# Tuning a nanobody against a RelE/StbE family toxin

The target is a bacterial type II toxin-antitoxin system mRNA interferase toxin of the RelE/StbE family.

Target sequence: MARYTLDIKPSARKELERLSDKLLANLVSRIDGLVVSPRPSACKKLRGYKDLWRIRFGDHRIVYIIDDDHKTVSVTRIAHRRDVYEQ

Starting nanobody, numbered sequentially along the chain: EVQLLESGGGEVQPGGSLRLSCAASGFTLDDYVMSWYRQAPGKQREWVSTIYIGGLTFYAESVKGRFTISRDNAKNTLYLQMSSLRAEDTAVYYCAKARGRDILFRLEEEYDYWGQGTLVTVKP

Here is the predicted structure of the unmutated complex.
Amino acid sequence: MARYTLDIKPSARKELERLSDKLLANLVSRIDGLVVSPRPSACKKLRGYKDLWRIRFGDHRIVYIIDDDHKTVSVTRIAHRRDVYEQ
Amino acid sequence: EVQLLESGGGEVQPGGSLRLSCAASGFTLDDYVMSWYRQAPGKQREWVSTIYIGGLTFYAESVKGRFTISRDNAKNTLYLQMSSLRAEDTAVYYCAKARGRDILFRLEEEYDYWGQGTLVTVKP
């Protein structure tokens, strides 16, 4: 299996760091899994955006970009589901 | 057989620096979540730092900004670079291998293999 390089954008890093320890650990485990499998079964491509994807855990979404040519996954947002402007 | 061997401990003056090493054998270090823990005399073992497979790192508040976890995959070795050392950093330092990827990284129970530890003493 090809390994992807992970790039966590500063804004996403800040969003992660505000989470409780248990939620943080669970979300980080999902993010870390993207380097092995960037399109896990629970992922969804976001309509209207080039190569923008999300996966969910609880009330949160991990929003990321996949670049298959450079084998890079870039995490851009850790969004709460109540953020209706993120659709 | 999985083995972890820490080294690099010693005596240091306050404000000094040390780099700890954890040589891993029997598994590929880069495939696992890895952590450093420490245990001061008479105290419970406490979490210090974690590095995930993708390179994401976390630190206990007491060491944030002073300690850096890293790894060298060619040498199958985990590192803890410690700077601005203080008396309260005196402890035996342990490296630990997580049993899986989907873990609560601060919980000792998530780690199935541990080194024997290396002593760091920061002089008063």

All structures here are predicted, and every outcome comes from comparing those predictions rather than from measurement.

## 1. I53M/G54L/R106G

In our computational screen, I53M/G54L/R106G is predicted to weaken binding greatly. In the starting binder, CDR2 residues I53 and G54 make backbone hydrogen bonds to target D32, and I53 rests against target R3. In CDR3, R106 forms a salt bridge with target D21.

The variant cannot be placed reliably on the target, so its contacts are unknown. Glycine cannot keep the salt bridge and leucine may crowd position 54, but we cannot separate these effects. The start remains the running best.

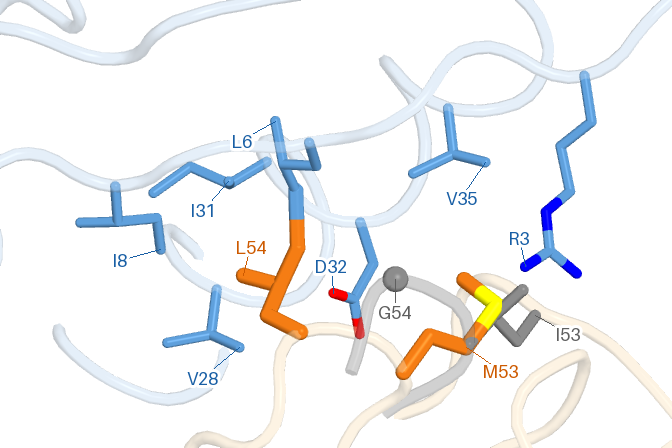
G54L and I53M, with old side chains in gray, new ones in orange, and target residues including R3, L6, D32 and V35 in blue. Each close-up shows one of several predicted models, with close polar atoms joined by dashes; the text counts only contacts that most of the models share.

## 2. G54S

Carrying G54S, the binder is predicted to bind much like the running best. Serine keeps the backbone hydrogen bond to target D32, adds one through its hydroxyl, and fits against target L6, D32 and V35. Elsewhere, binder L56 gains contact with target I8, while binder F105 loses target A25. The gains and the loss may offset each other, and the mutation is not kept.

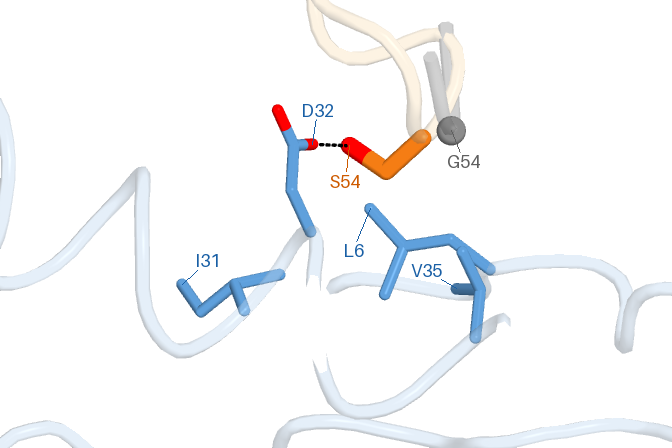
G54S beside target L6, I31, D32 and V35.

## 3. R101Y/F105M

The R101Y/F105M variant is predicted to engage the target less strongly than the running best does. Both positions lie in CDR3, where R101 makes a backbone hydrogen bond to target S29 and F105 lies against the target's helical residues L24 and A25. No dependable complex emerges for the variant. Flexible methionine may cover that nonpolar patch less well than a ring, though the tyrosine could equally be responsible. We keep neither.

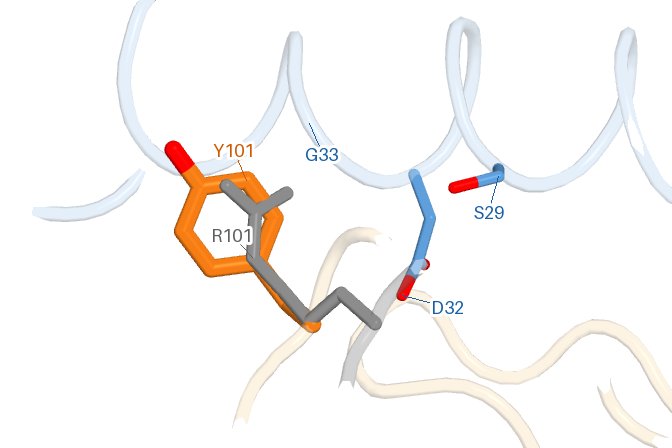
R101Y near target S29, D32 and G33.

## 4. G54H/G55I

As far as predicted binding goes, G54H/G55I is detrimental. These CDR2 glycines sit by target D32, with G54 bonded to it through the backbone and G55 only grazing it. The variant's placement is uncertain. Glycine takes little room and permits unusual backbone angles, so bulky replacements plausibly crowd the target or distort the turn. Both glycines stay.

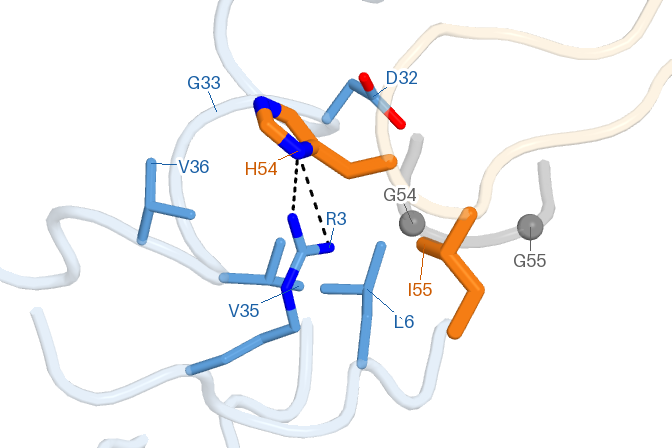
G54H/G55I with target residues including L6, D32, G33 and V36.

## 5. D30Y/F58S

After D30Y/F58S, the binder is expected to bind far more loosely. In the running best, D30 of CDR1 forms a salt bridge with target R3, and F58 of CDR2 covers target L24 and V28. The new contacts cannot be read with confidence, but tyrosine removes a complementary charge and serine removes a broad hydrophobic surface. Either loss could matter, and the pair is dropped.

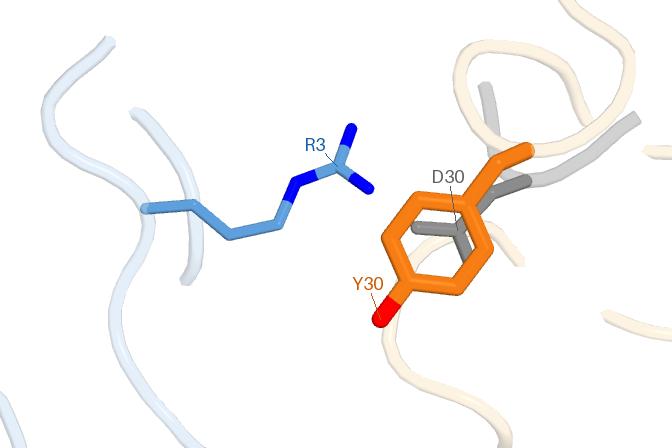
D30Y next to target R3.

## 6. Y52K/L56I

In our screen, Y52K/L56I is predicted to weaken binding sharply. Both original CDR2 residues touch target V28, with Y52 also meeting target D32 and L56 meeting target R13. Lysine might seem a good partner for that aspartate, yet the variant finds no well-defined position. Perhaps the site needs an aromatic face, or isoleucine's branching near the backbone fits poorly. The running best is unchanged.

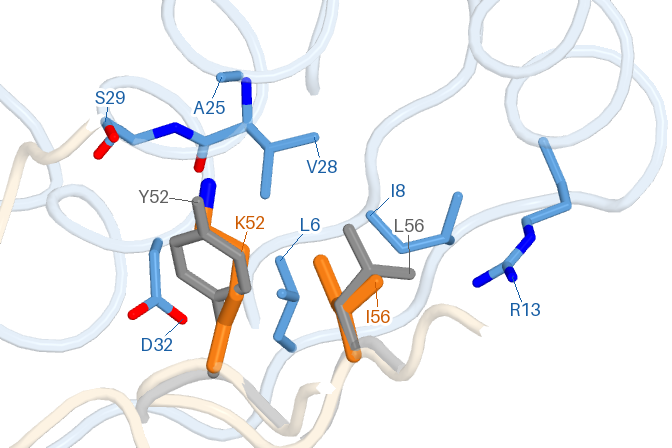
Y52K/L56I laid onto the earlier design's pose, near target R13, V28 and D32.

## 7. L56E/F58L

Carrying L56E/F58L, the binder is modelled as binding far worse than the running best. Binder L56 and F58 normally share target V28 in a largely nonpolar patch. Without a trustworthy structure, we can only infer that glutamate is costly to bury there, even with target R13 nearby, or that leucine covers too little of the ring's footprint. Neither mutation goes forward.

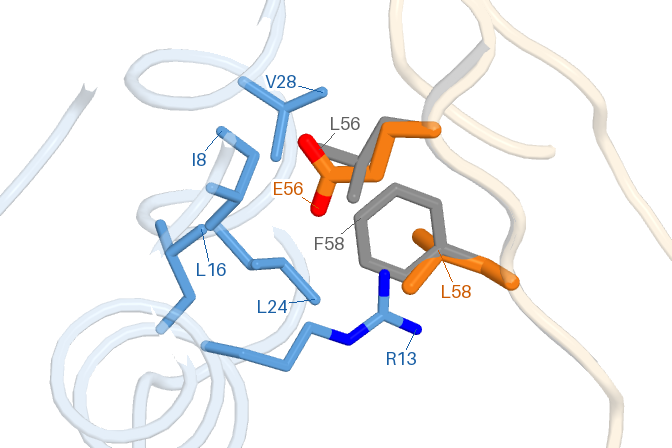
L56E/F58L laid onto the earlier design's pose, near target R13, L24 and V28.

## 8. G54M

The G54M variant is predicted to engage the target much less strongly than the running best does. This time the effect belongs to a single mutation. Glycine lets the loop approach target D32 closely, whereas the methionine variant has no reliable docking arrangement. Serine is tolerated here, while variants containing leucine, histidine or methionine all fare poorly, which suggests a size limit. Methionine is discarded.

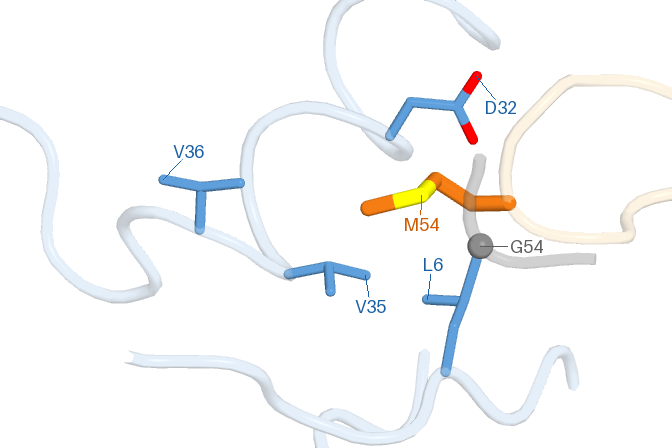
G54M beside target L6, D32, V35 and V36.

## 9. L56V/F105R

After L56V/F105R, the binder is expected to hold the target much more loosely. Valine shortens the side chain that reaches target R13 and V28, and arginine puts a charge where a ring meets target L24 and A25. Both could undermine hydrophobic packing, although the modelled complex is too uncertain to show this. We stay with the starting design.

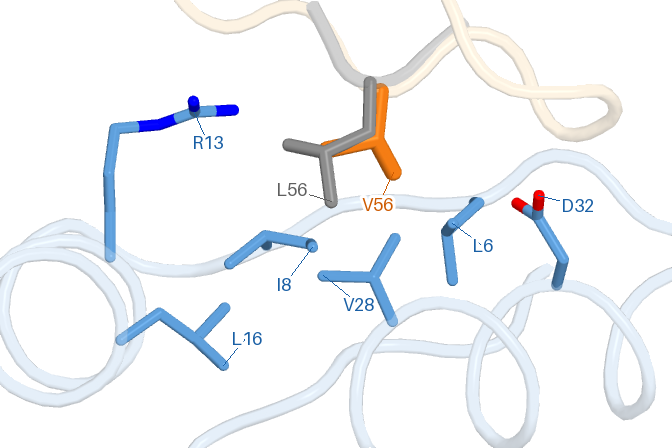
L56V among target residues including I8, R13 and V28.

## 10. R101G/D102Y

For predicted binding, R101G/D102Y is strongly detrimental. Binder R101 bonds through the backbone to target S29, and its CDR3 neighbour D102 only brushes target S29 and R30. The variant gives no credible binding geometry. Glycine may make the loop too flexible, or tyrosine may be a poor substitute for a small acid near target R30. The pair is set aside.

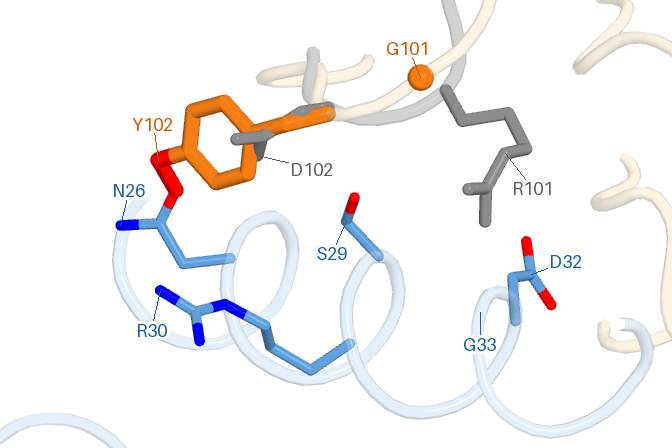
R101G/D102Y near target N26, S29 and R30.

## 11. Y52F/R106F

In our computational screen, Y52F/R106F is predicted to strengthen binding. Binder F52 meets target V28 and D32 just as tyrosine does. Binder F106 still lies against target D21 but gives up the salt bridge, and binder L56 picks up target I8.

These contacts do not readily explain the gain. Shedding the hydroxyl may make the ring at 52 easier to bury, and an exposed salt bridge often contributes little, but neither mutation is tested alone. Both enter the new running best.

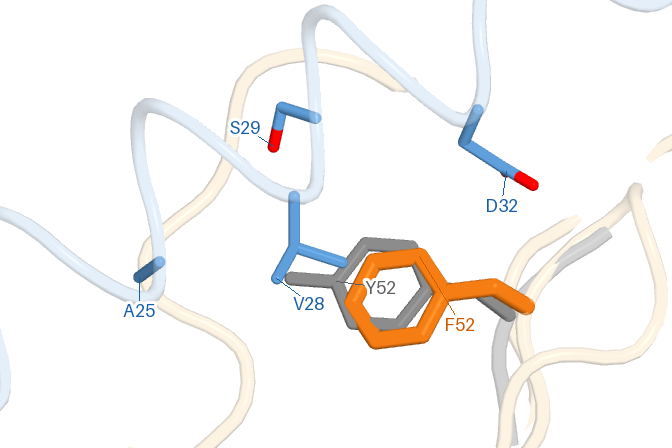
Y52F with target A25, V28, S29 and D32.

## 12. G54S

Carrying G54S on top of Y52F/R106F, the binder is predicted to bind better than the running best. As in variant 2, serine retains the backbone bond to target D32, adds a side-chain hydrogen bond to it, and nestles against target L6, D32 and V35.

This time no contact is lost elsewhere, which may explain the different outcome. A mutation that looks neutral in one background can help in another. S54 is carried forward.

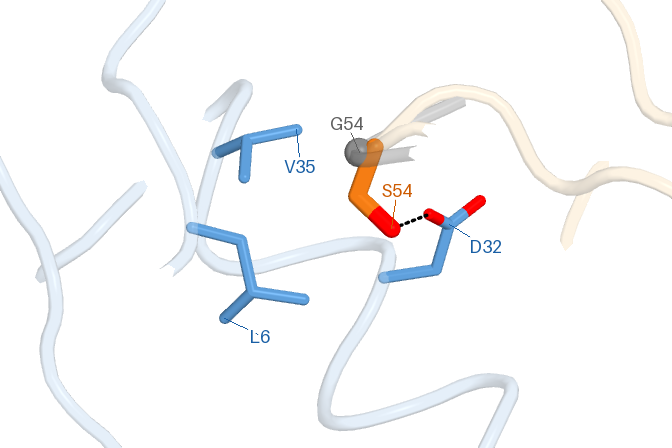
G54S with target L6, D32 and V35.

## 13. F58L

The F58L variant is computed to engage the target less strongly than the running best does. Binder F58 now spans target R13, L24 and V28, whereas leucine reaches only L24. Binder L56 gains target L6, but binder L104 loses target A25. The ring's breadth appears to matter, which suggests that F58L also contributes to the result of variant 7. F58 stays.

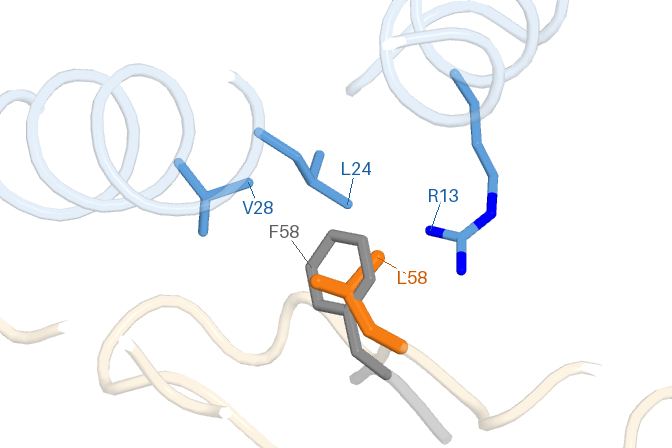
F58L facing target R13, L24 and V28.

## 14. I53R/R101S/L107K

As far as predicted binding goes, I53R/R101S/L107K is beneficial. Binder R53 gives up isoleucine's contact with target R3 and instead lies along target D32, forming a salt bridge while keeping the backbone bond. In CDR3, S101 preserves the backbone bond to target S29, and position 107 has no lasting target contact before or after. Binder L56 gains target L6, and binder L104 loses target A25.

The new charge pair is the most visible explanation, but no variant isolates it. All three mutations join the running best.

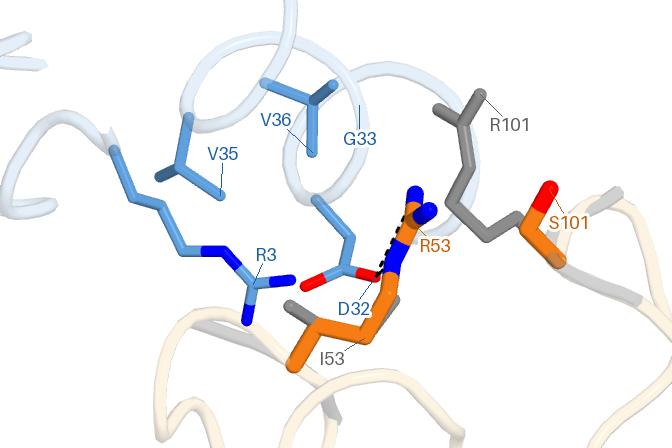
I53R and R101S with target residues including R3, D32 and V36.

## 15. F52Y/R53L

After F52Y/R53L, the binder is expected to bind far more loosely. Tyrosine keeps the ring's contacts with target V28 and D32. Leucine retains only the backbone bond to D32, losing both the salt bridge and the packing. Binder S54 also stops pressing against D32, and binder F58 loses target R13.

The result fits a preference for phenylalanine at 52, arginine at 53, or both. The running best keeps F52 and R53.

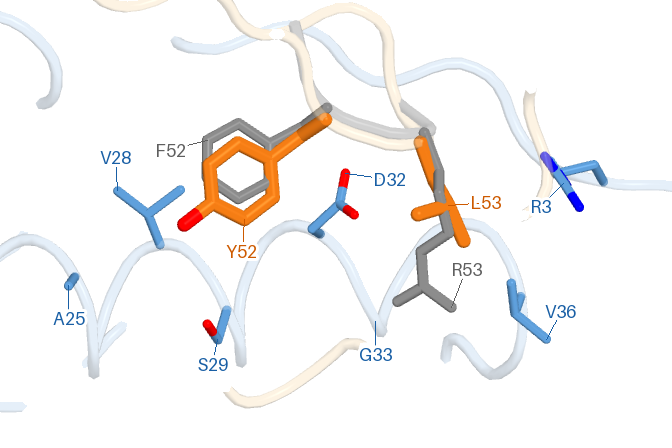
F52Y/R53L near target R3, V28, S29 and D32.

## 16. D30S

In our screen, D30S is predicted to leave binding essentially unchanged. In the running best, binder D30 meets target R3 through a backbone hydrogen bond rather than its original salt bridge, and serine preserves that bond. With neighbouring D31 supplying the charge partner, the acid at 30 seems dispensable. The mutation is not adopted.

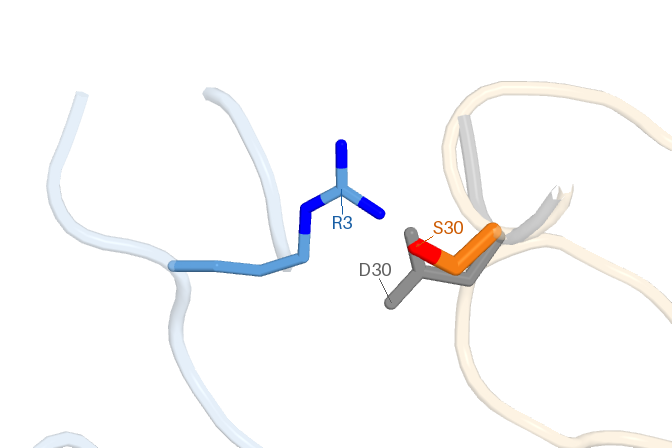
D30S next to target R3.

## The resulting design

The overall best is variant 14, which carries Y52F/I53R/G54S/R101S/R106F/L107K relative to the start. It is predicted to bind far better than the starting nanobody, and its interface is modelled with confidence.

Final sequence: EVQLLESGGGEVQPGGSLRLSCAASGFTLDDYVMSWYRQAPGKQREWVSTIFRSGLTFYAESVKGRFTISRDNAKNTLYLQMSSLRAEDTAVYYCAKARGSDILFFKEEEYDYWGQGTLVTVKP

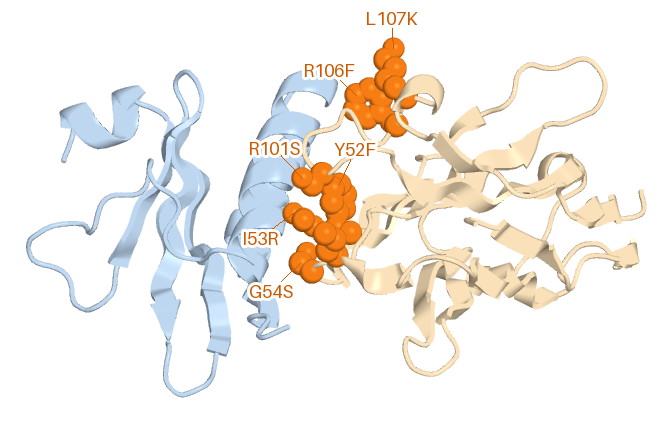
The whole final complex, with the target in pale blue, the binder in pale orange, and side chains that differ from the start as orange spheres.

## What this target wants from a binder

The predictions favor a CDR2 organized around target D32. The best combination has phenylalanine at 52 against target V28 and D32, arginine at 53 as a charge partner, and serine at 54 as a small hydrogen-bonding residue. Of these, only serine's benefit is isolated, and it depends on the background. Nearby, binder L56 touches target L6, T57 makes a backbone bond to target R13, and the broad ring of F58 spans target R13, L24 and V28.

In CDR3, the favored design places F105 over target L24 and A25, F106 against target D21, and L104 against target K22. Binder S101 and I103 make backbone bonds to target S29. Salt bridges link binder D102 to target R30 and, from CDR1, binder D31 to target R3. Position 30 accepts either aspartate or serine.

The clearest things to avoid are a large side chain at 54 and a smaller one in place of F58. Combined mutations also argue, less directly, against lysine at 52, bulk at 55, and replacing L56, D102 or F105.